Interviewer: The target is the thiamine biosynthesis protein ThiS from Desulfosarcina.

Target sequence: MVYLDDIAIAWQEGMTVADLLDDVAADYHYAVVKLDGRLVSRPHFASTPVTDGSRIVPLPMIAGG

Starting nanobody, numbered sequentially: QVQLVESGGGLVQAGGSLRLSCAASGSISSGNIMGWYRQAPGKQRELVAAITYRGSTYYADSVKGRFTISRDNAKNTVYLQMNSLKPGDTAVYYCNLYLLGPDGTERYWGQGTQVTVSS

The two are predicted to dock like this:
Amino acid sequence: MVYLDDIAIAWQEGMTVADLLDDVAADYHYAVVKLDGRLVSRPHFASTPVTDGSRIVPLPMIAGG
Amino acid sequence: QVQLVESGGGLVQAGGSLRLSCAASGSISSGNIMGWYRQAPGKQRELVAAITYRGSTYYADSVKGRFTISRDNAKNTVYLQMNSLKPGDTAVYYCNLYLLGPDGTERYWGQGTQVTVSS
Repeated sequence: MVYLDDIAIAWQEGMTVADLLDDVAADYHYAVVKLDGRLVSRPHFASTPVTDGSRIVPLPMIAGG
Repeated sequence: QVQLVESGGGLVQAGGSLRLSCAASGSISSGNIMGWYRQAPGKQRELVAAITYRGSTYYADSVKGRFTISRDNAKNTVYLQMNSLKPGDTAVYYCNLYLLGPDGTERYWGQGTQVTVSS
């Protein structure tokens, strides 16, 4: 499985960050996510694979610090 | 602001069934995940089942094959059908709504509904 924050979601072979965000209907809501501690920007969502056990944290577009 | 109202808990004999419901009201975007957590006395709250907006489901290993999560997006309502209940399923069950909005994420929790399974 894959973790969006602390929520487990079914992982499928070949799943990308774009696929994950589409599954929750948030595919156009974020410009950046944190994938296993590294930042991935939206132009790379469709080309960035998510592995089984990965953790994704959506980041708000406007960070206060 | 979002409010969650849970129902369907109670006392049931082992092997029995219960159906939990949780209705979310307020300003709810399409980007969300709904789920059920549970917490037994002296234990940490654990994720039981979750369902994404488009219908992908997750189940904890301890409930697979016995519990079914479903949702009605038009009503912003999530359901948990619990079959073949065991005493180990005894816990307070909490509905959870995780909103994934463009300005950030938010979490909402229900008040909890007690499920007690007698042997």

Designer: The structures and binding outcomes here are all predictions, with no experimental measurements behind them.

Interviewer: Should I prioritize a binder carrying R54S and R107Y?

Designer: No, predicted binding falls, so the starting design remains the current lead. Its R54, in CDR2, forms a salt bridge with target D22, and R107, in CDR3, forms one with target D6. Losing those charge pairs may hurt, but the variant has no reliable pose to check.

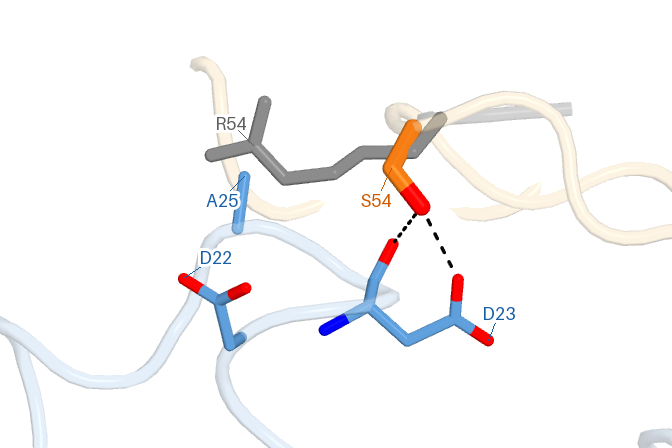
R54S near target D22 and D23, with the old side chain gray, the new one orange and target residues blue. Only one of the repeated predictions is pictured each time, with dashes for its possible hydrogen bonds; a bond that most other predictions lack is treated as absent in the text.

Interviewer: How do I33Y and T52R change affinity?

Designer: They probably lower it sharply. Binder I33, in CDR1, lies against target I7, I9 and V24, while T52, in CDR2, hydrogen-bonds to target D23. Larger side chains could crowd this patch, though the variant's placement is uncertain.

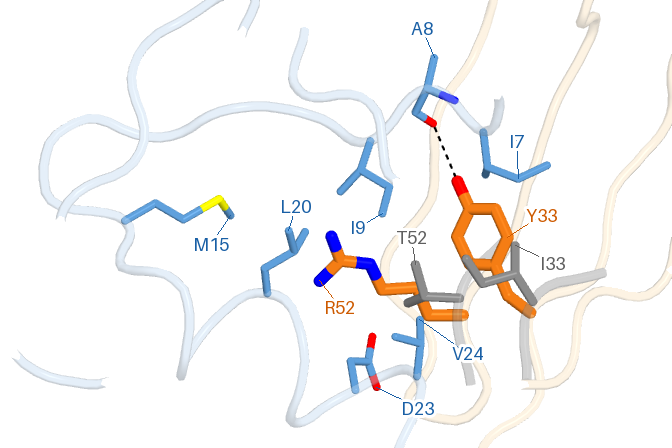
I33Y and T52R near target I7, I9, D23 and V24.

Interviewer: What would you expect P102V to do to binding?

Designer: Probably nothing, so it isn't kept. At this CDR3 position, valine rests against target H29 as proline does. Binder L100 gains a backbone hydrogen bond to target Y30, while binder R107 loses contact with target I7.

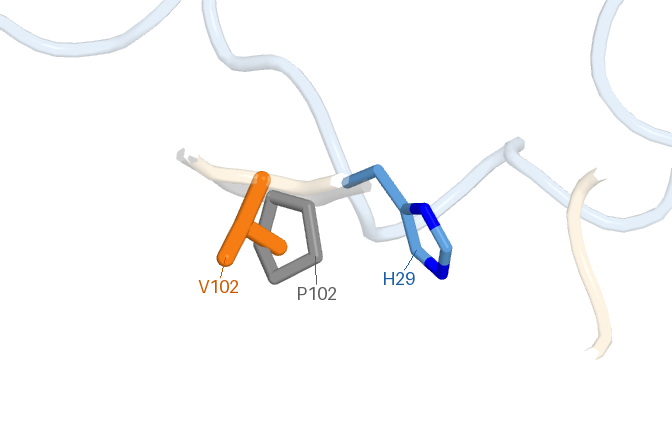
P102V beside target H29.

Interviewer: What do N32S and I33S do to the complex?

Designer: They are predicted to weaken it, and no clear pose emerges. Binder N32 bonds backbone to backbone with target V24, which serine could also do in principle. Serine at 33, however, offers little cover for the hydrophobic patch. That is a plausible cause, but the replacements aren't separated.

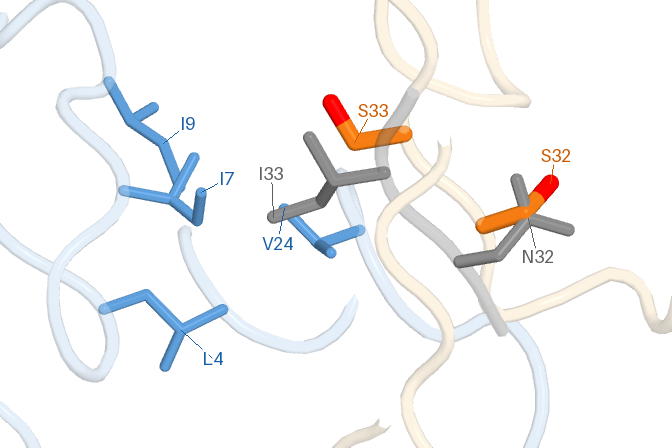
N32S and I33S near target I7, I9 and V24.

Interviewer: Do G101L and P102D strengthen binding?

Designer: No, predicted binding gets weaker. Binder G101 makes a backbone hydrogen bond to target Y30, and P102 meets target H29. Leucine may restrict the loop's turn, or aspartate may suit that contact poorly. Without a dependable pose, both are guesses.

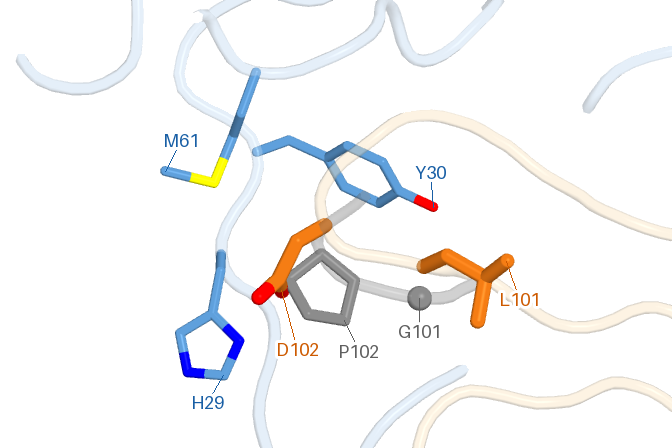
G101L and P102D near target H29, Y30 and M61.

Interviewer: With G104A and R107P, does the binder become less sticky?

Designer: Yes, it is predicted to, and its position is unresolved. Binder G104 only grazes target Y30 and P60, whereas R107 meets target D6 and I7. Proline removes the charge, and both replacements restrict the backbone, which might distort CDR3.

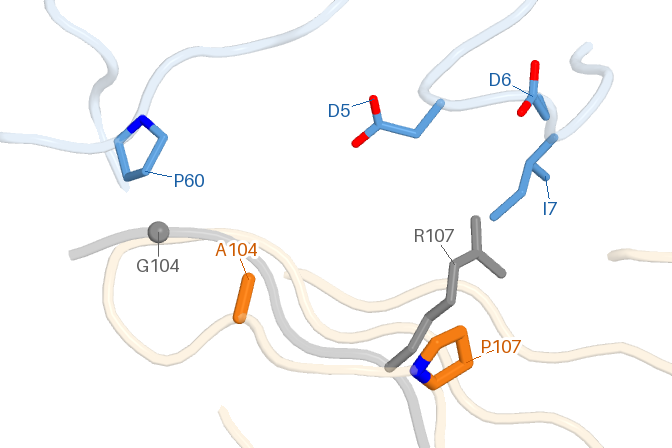
G104A and R107P near target D6, I7 and P60.

Interviewer: Should I prioritize G104K with T105K?

Designer: Yes, predicted binding rises, and this variant becomes the current lead. Binder T105 hardly reaches target D5 and Y30. The longer, positive K105 forms a salt bridge with target D5, lies along P60 and hydrogen-bonds to the P58 backbone. Binder K104 just brushes target P60, so K105 looks the likelier contributor, although neither is tested alone.

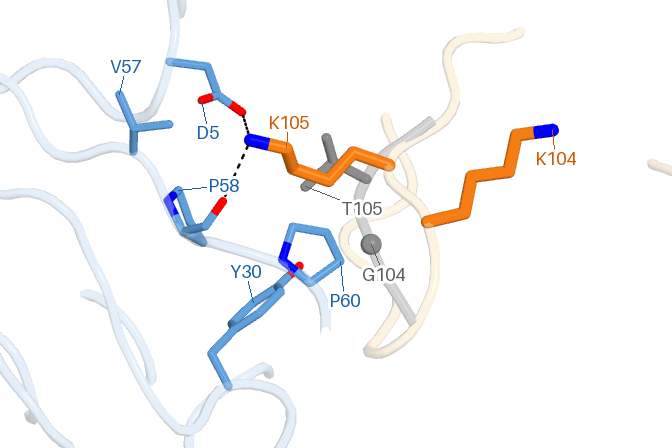
G104K and T105K near target D5, P58 and P60.

Interviewer: How does R107H change affinity?

Designer: It probably raises it, and joins the current lead. With the lysines in place, binder R107 only skims target D6 and I7, so there is no salt bridge left to lose. Histidine settles against target I7, suggesting that its compact ring fits this setting better.

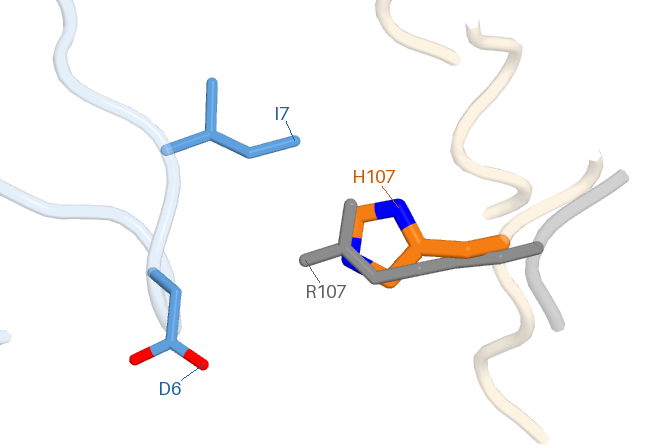
R107H beside target D6 and I7.

Interviewer: What would you expect from S56A and K105H?

Designer: Probably much weaker binding. In CDR2, alanine loses the serine's hydrogen bond to target D23. Binder H105 hydrogen-bonds to target D5 and Y30 but lacks lysine's salt bridge. Binder G31 also loses its backbone bond to target A25. New CDR1 contacts with target D27 apparently don't compensate.

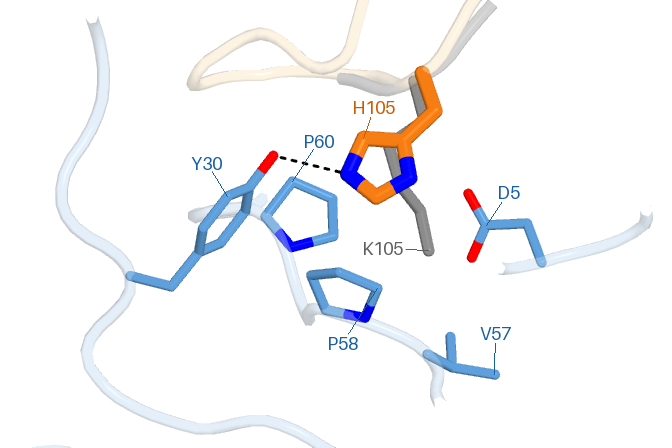
K105H near target D5, Y30, P58 and P60.

Interviewer: What do I33P and Y58S do to the complex?

Designer: They weaken it in the prediction. Binder P33 keeps contact with target V24 but loses I7, and the backbone bonds of binder G31 and N32 disappear, perhaps because proline reshapes CDR1. In CDR2, S58 still touches target M1 and trades tyrosine's packing against target A8 for a hydrogen bond to its backbone.

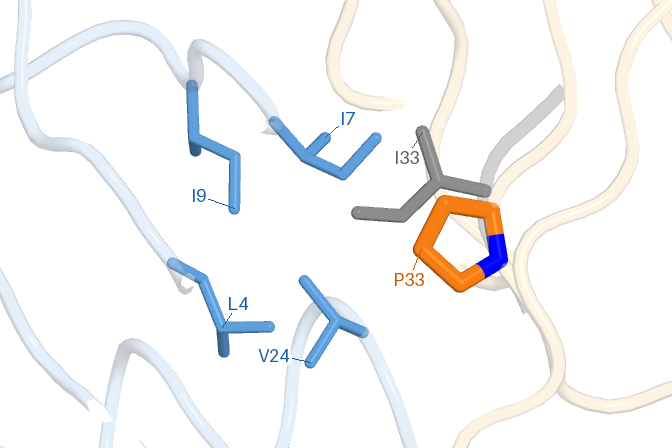
I33P near target I7, I9 and V24.

Interviewer: Do Y58N and P102V strengthen binding?

Designer: Yes, predicted binding strengthens, and both enter the current lead. Binder N58 touches target M1 but gives up A8. Binder V102 keeps proline's contact with target H29 and its backbone bond with M61. The contacts don't explain the gain. P102V was neutral earlier, which hints at Y58N, but the background has changed.

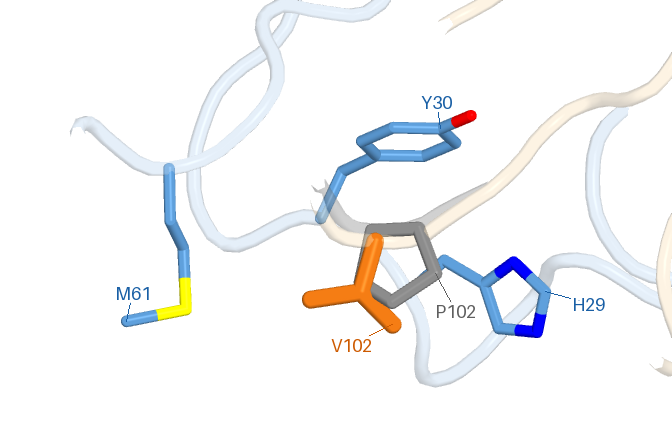
P102V near target H29, Y30 and M61.

Interviewer: With Y53L and N58S, does the binder become less sticky?

Designer: Yes, less sticky by prediction. Binder L53, in CDR2, meets target V24 and A25 as tyrosine does. Binder S58 leaves target M1 and hydrogen-bonds to the A8 backbone. Both variants with that serine fare worse, but each carries another replacement, so the cause stays open.

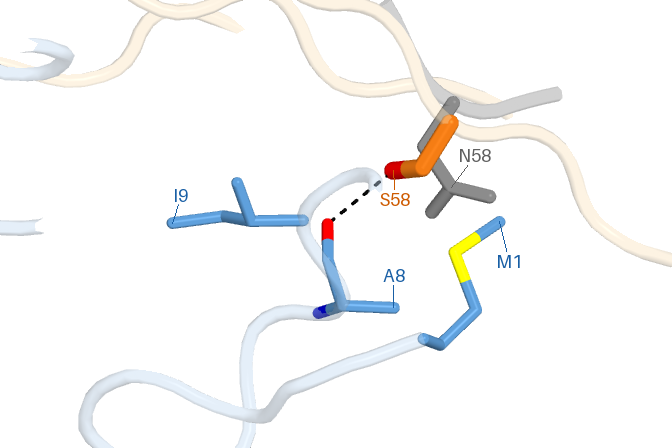
N58S near target M1, A8 and I9.

Interviewer: Should I prioritize G31D with R54Y?

Designer: No, predicted binding drops steeply, with no trustworthy pose. Binder G31, in CDR1, bonds backbone to backbone with target A25, where a side chain may not fit. The variant also adds negative charge near an acidic stretch of the target and removes the charged partner of target D22.

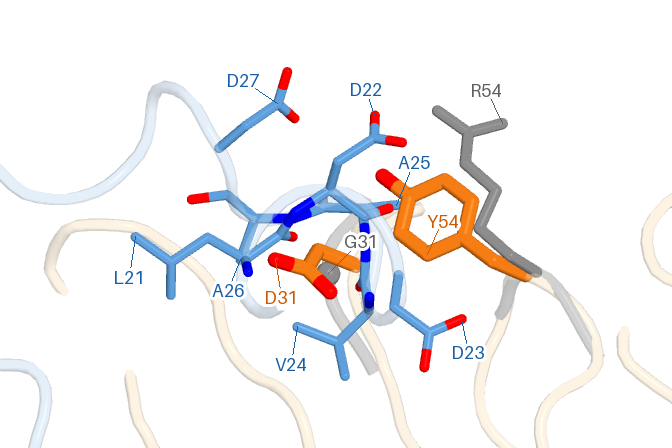
G31D and R54Y, laid onto the earlier design's pose, near target D22, D23, A25 and D27.

Interviewer: How does R54K change affinity?

Designer: It probably leaves it unchanged, so arginine stays. Lysine loses the hydrogen bond to the target D22 backbone but keeps the salt bridge and the contacts with target D23. Alongside the serine and tyrosine variants, this suggests that positive charge is what counts.

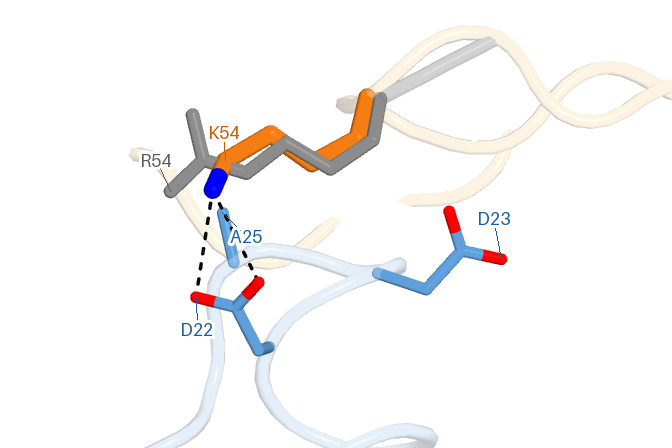
R54K beside target D22 and D23.

Interviewer: What would you expect G31N and K105T to do?

Designer: Probably weaken binding greatly, and the binder can't be placed with confidence. Threonine cannot make lysine's salt bridge with target D5. Asparagine is neutral, so if binder position 31 contributes, bulk or backbone shape would account for both of its replacements better than charge.

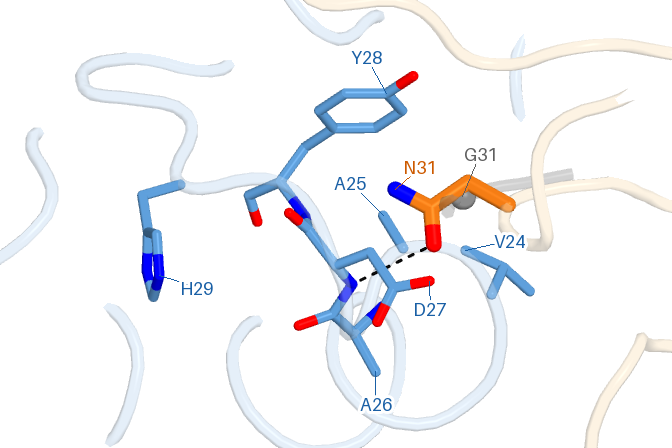
G31N near target V24, A25 and D27.

Interviewer: What do N32G and N58F do to the complex?

Designer: They weaken the modelled complex considerably. Binder F58 touches target M1 and regains A8, but G32 loses the backbone bond to target V24. The bonds from binder G31 to target A25 and binder L100 to target H29 vanish too, as does R54's salt bridge. Glycine may loosen CDR1 and shift the whole fit.

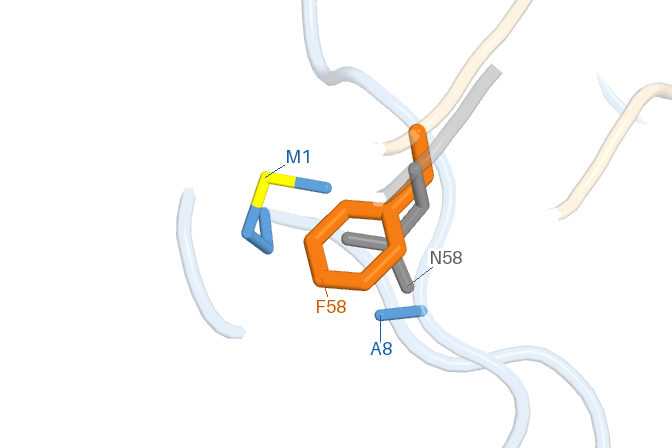
N58F beside target M1 and A8.

Interviewer: Does D103G strengthen binding?

Designer: No, predicted binding gets far weaker. Binder D103 only brushes target P60, M61 and A63. Yet with glycine there, binder L100 loses contact with target V24, and the backbone bonds from L100 and G101 to target H29 and Y30, respectively, disappear. I infer that aspartate helps hold CDR3 in shape.

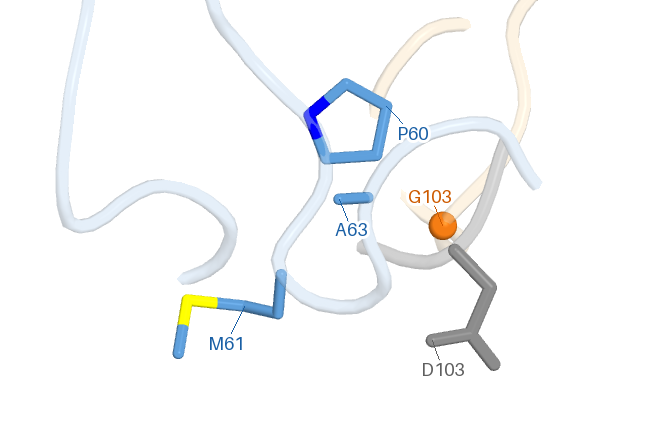
D103G near target P60, M61 and A63.

Interviewer: Which design comes out best overall?

Designer: The one carrying Y58N, P102V, G104K, T105K and R107H. It has a confidently modelled interface and is predicted to bind far better than the start.

Final sequence: QVQLVESGGGLVQAGGSLRLSCAASGSISSGNIMGWYRQAPGKQRELVAAITYRGSTNYADSVKGRFTISRDNAKNTVYLQMNSLKPGDTAVYYCNLYLLGVDKKEHYWGQGTQVTVSS

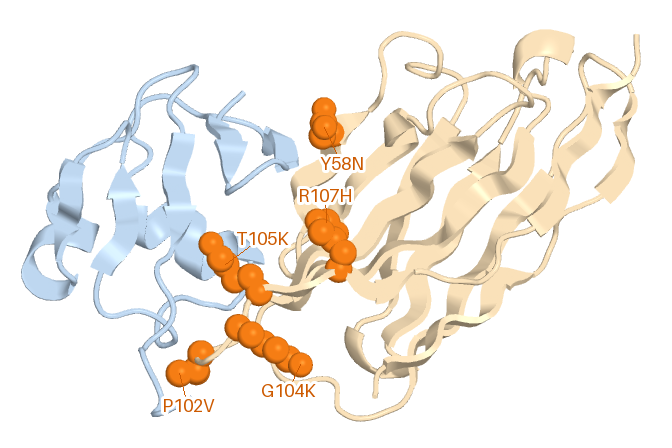
The final complex, with the target pale blue, the binder pale orange and side chains that differ from the start as orange spheres.

Interviewer: What does this target want from a binder?

Designer: The predictions favor hydrophobic cover for target L4, I7, I9 and V24, shared among binder I33, T52, Y53, Y98 and L100. They also favor partners for the target's aspartates: arginine or lysine at binder 54 for D22, the hydroxyls of T52 and S56 for D23, and K105 with Y98 for D5. Histidine beats arginine at binder 107 once the CDR3 lysines are present, and the best design pairs asparagine at 58 with valine at 102.

Loop shape appears to matter too. The predictions favor keeping binder G31, N32 and G101, whose backbones bond to the target, and D103 despite its slight contact. They argue against crowding binder 33 and 52, putting proline or serine at 33, or removing the positive charge at 54 or 105, though those warnings all come from paired replacements.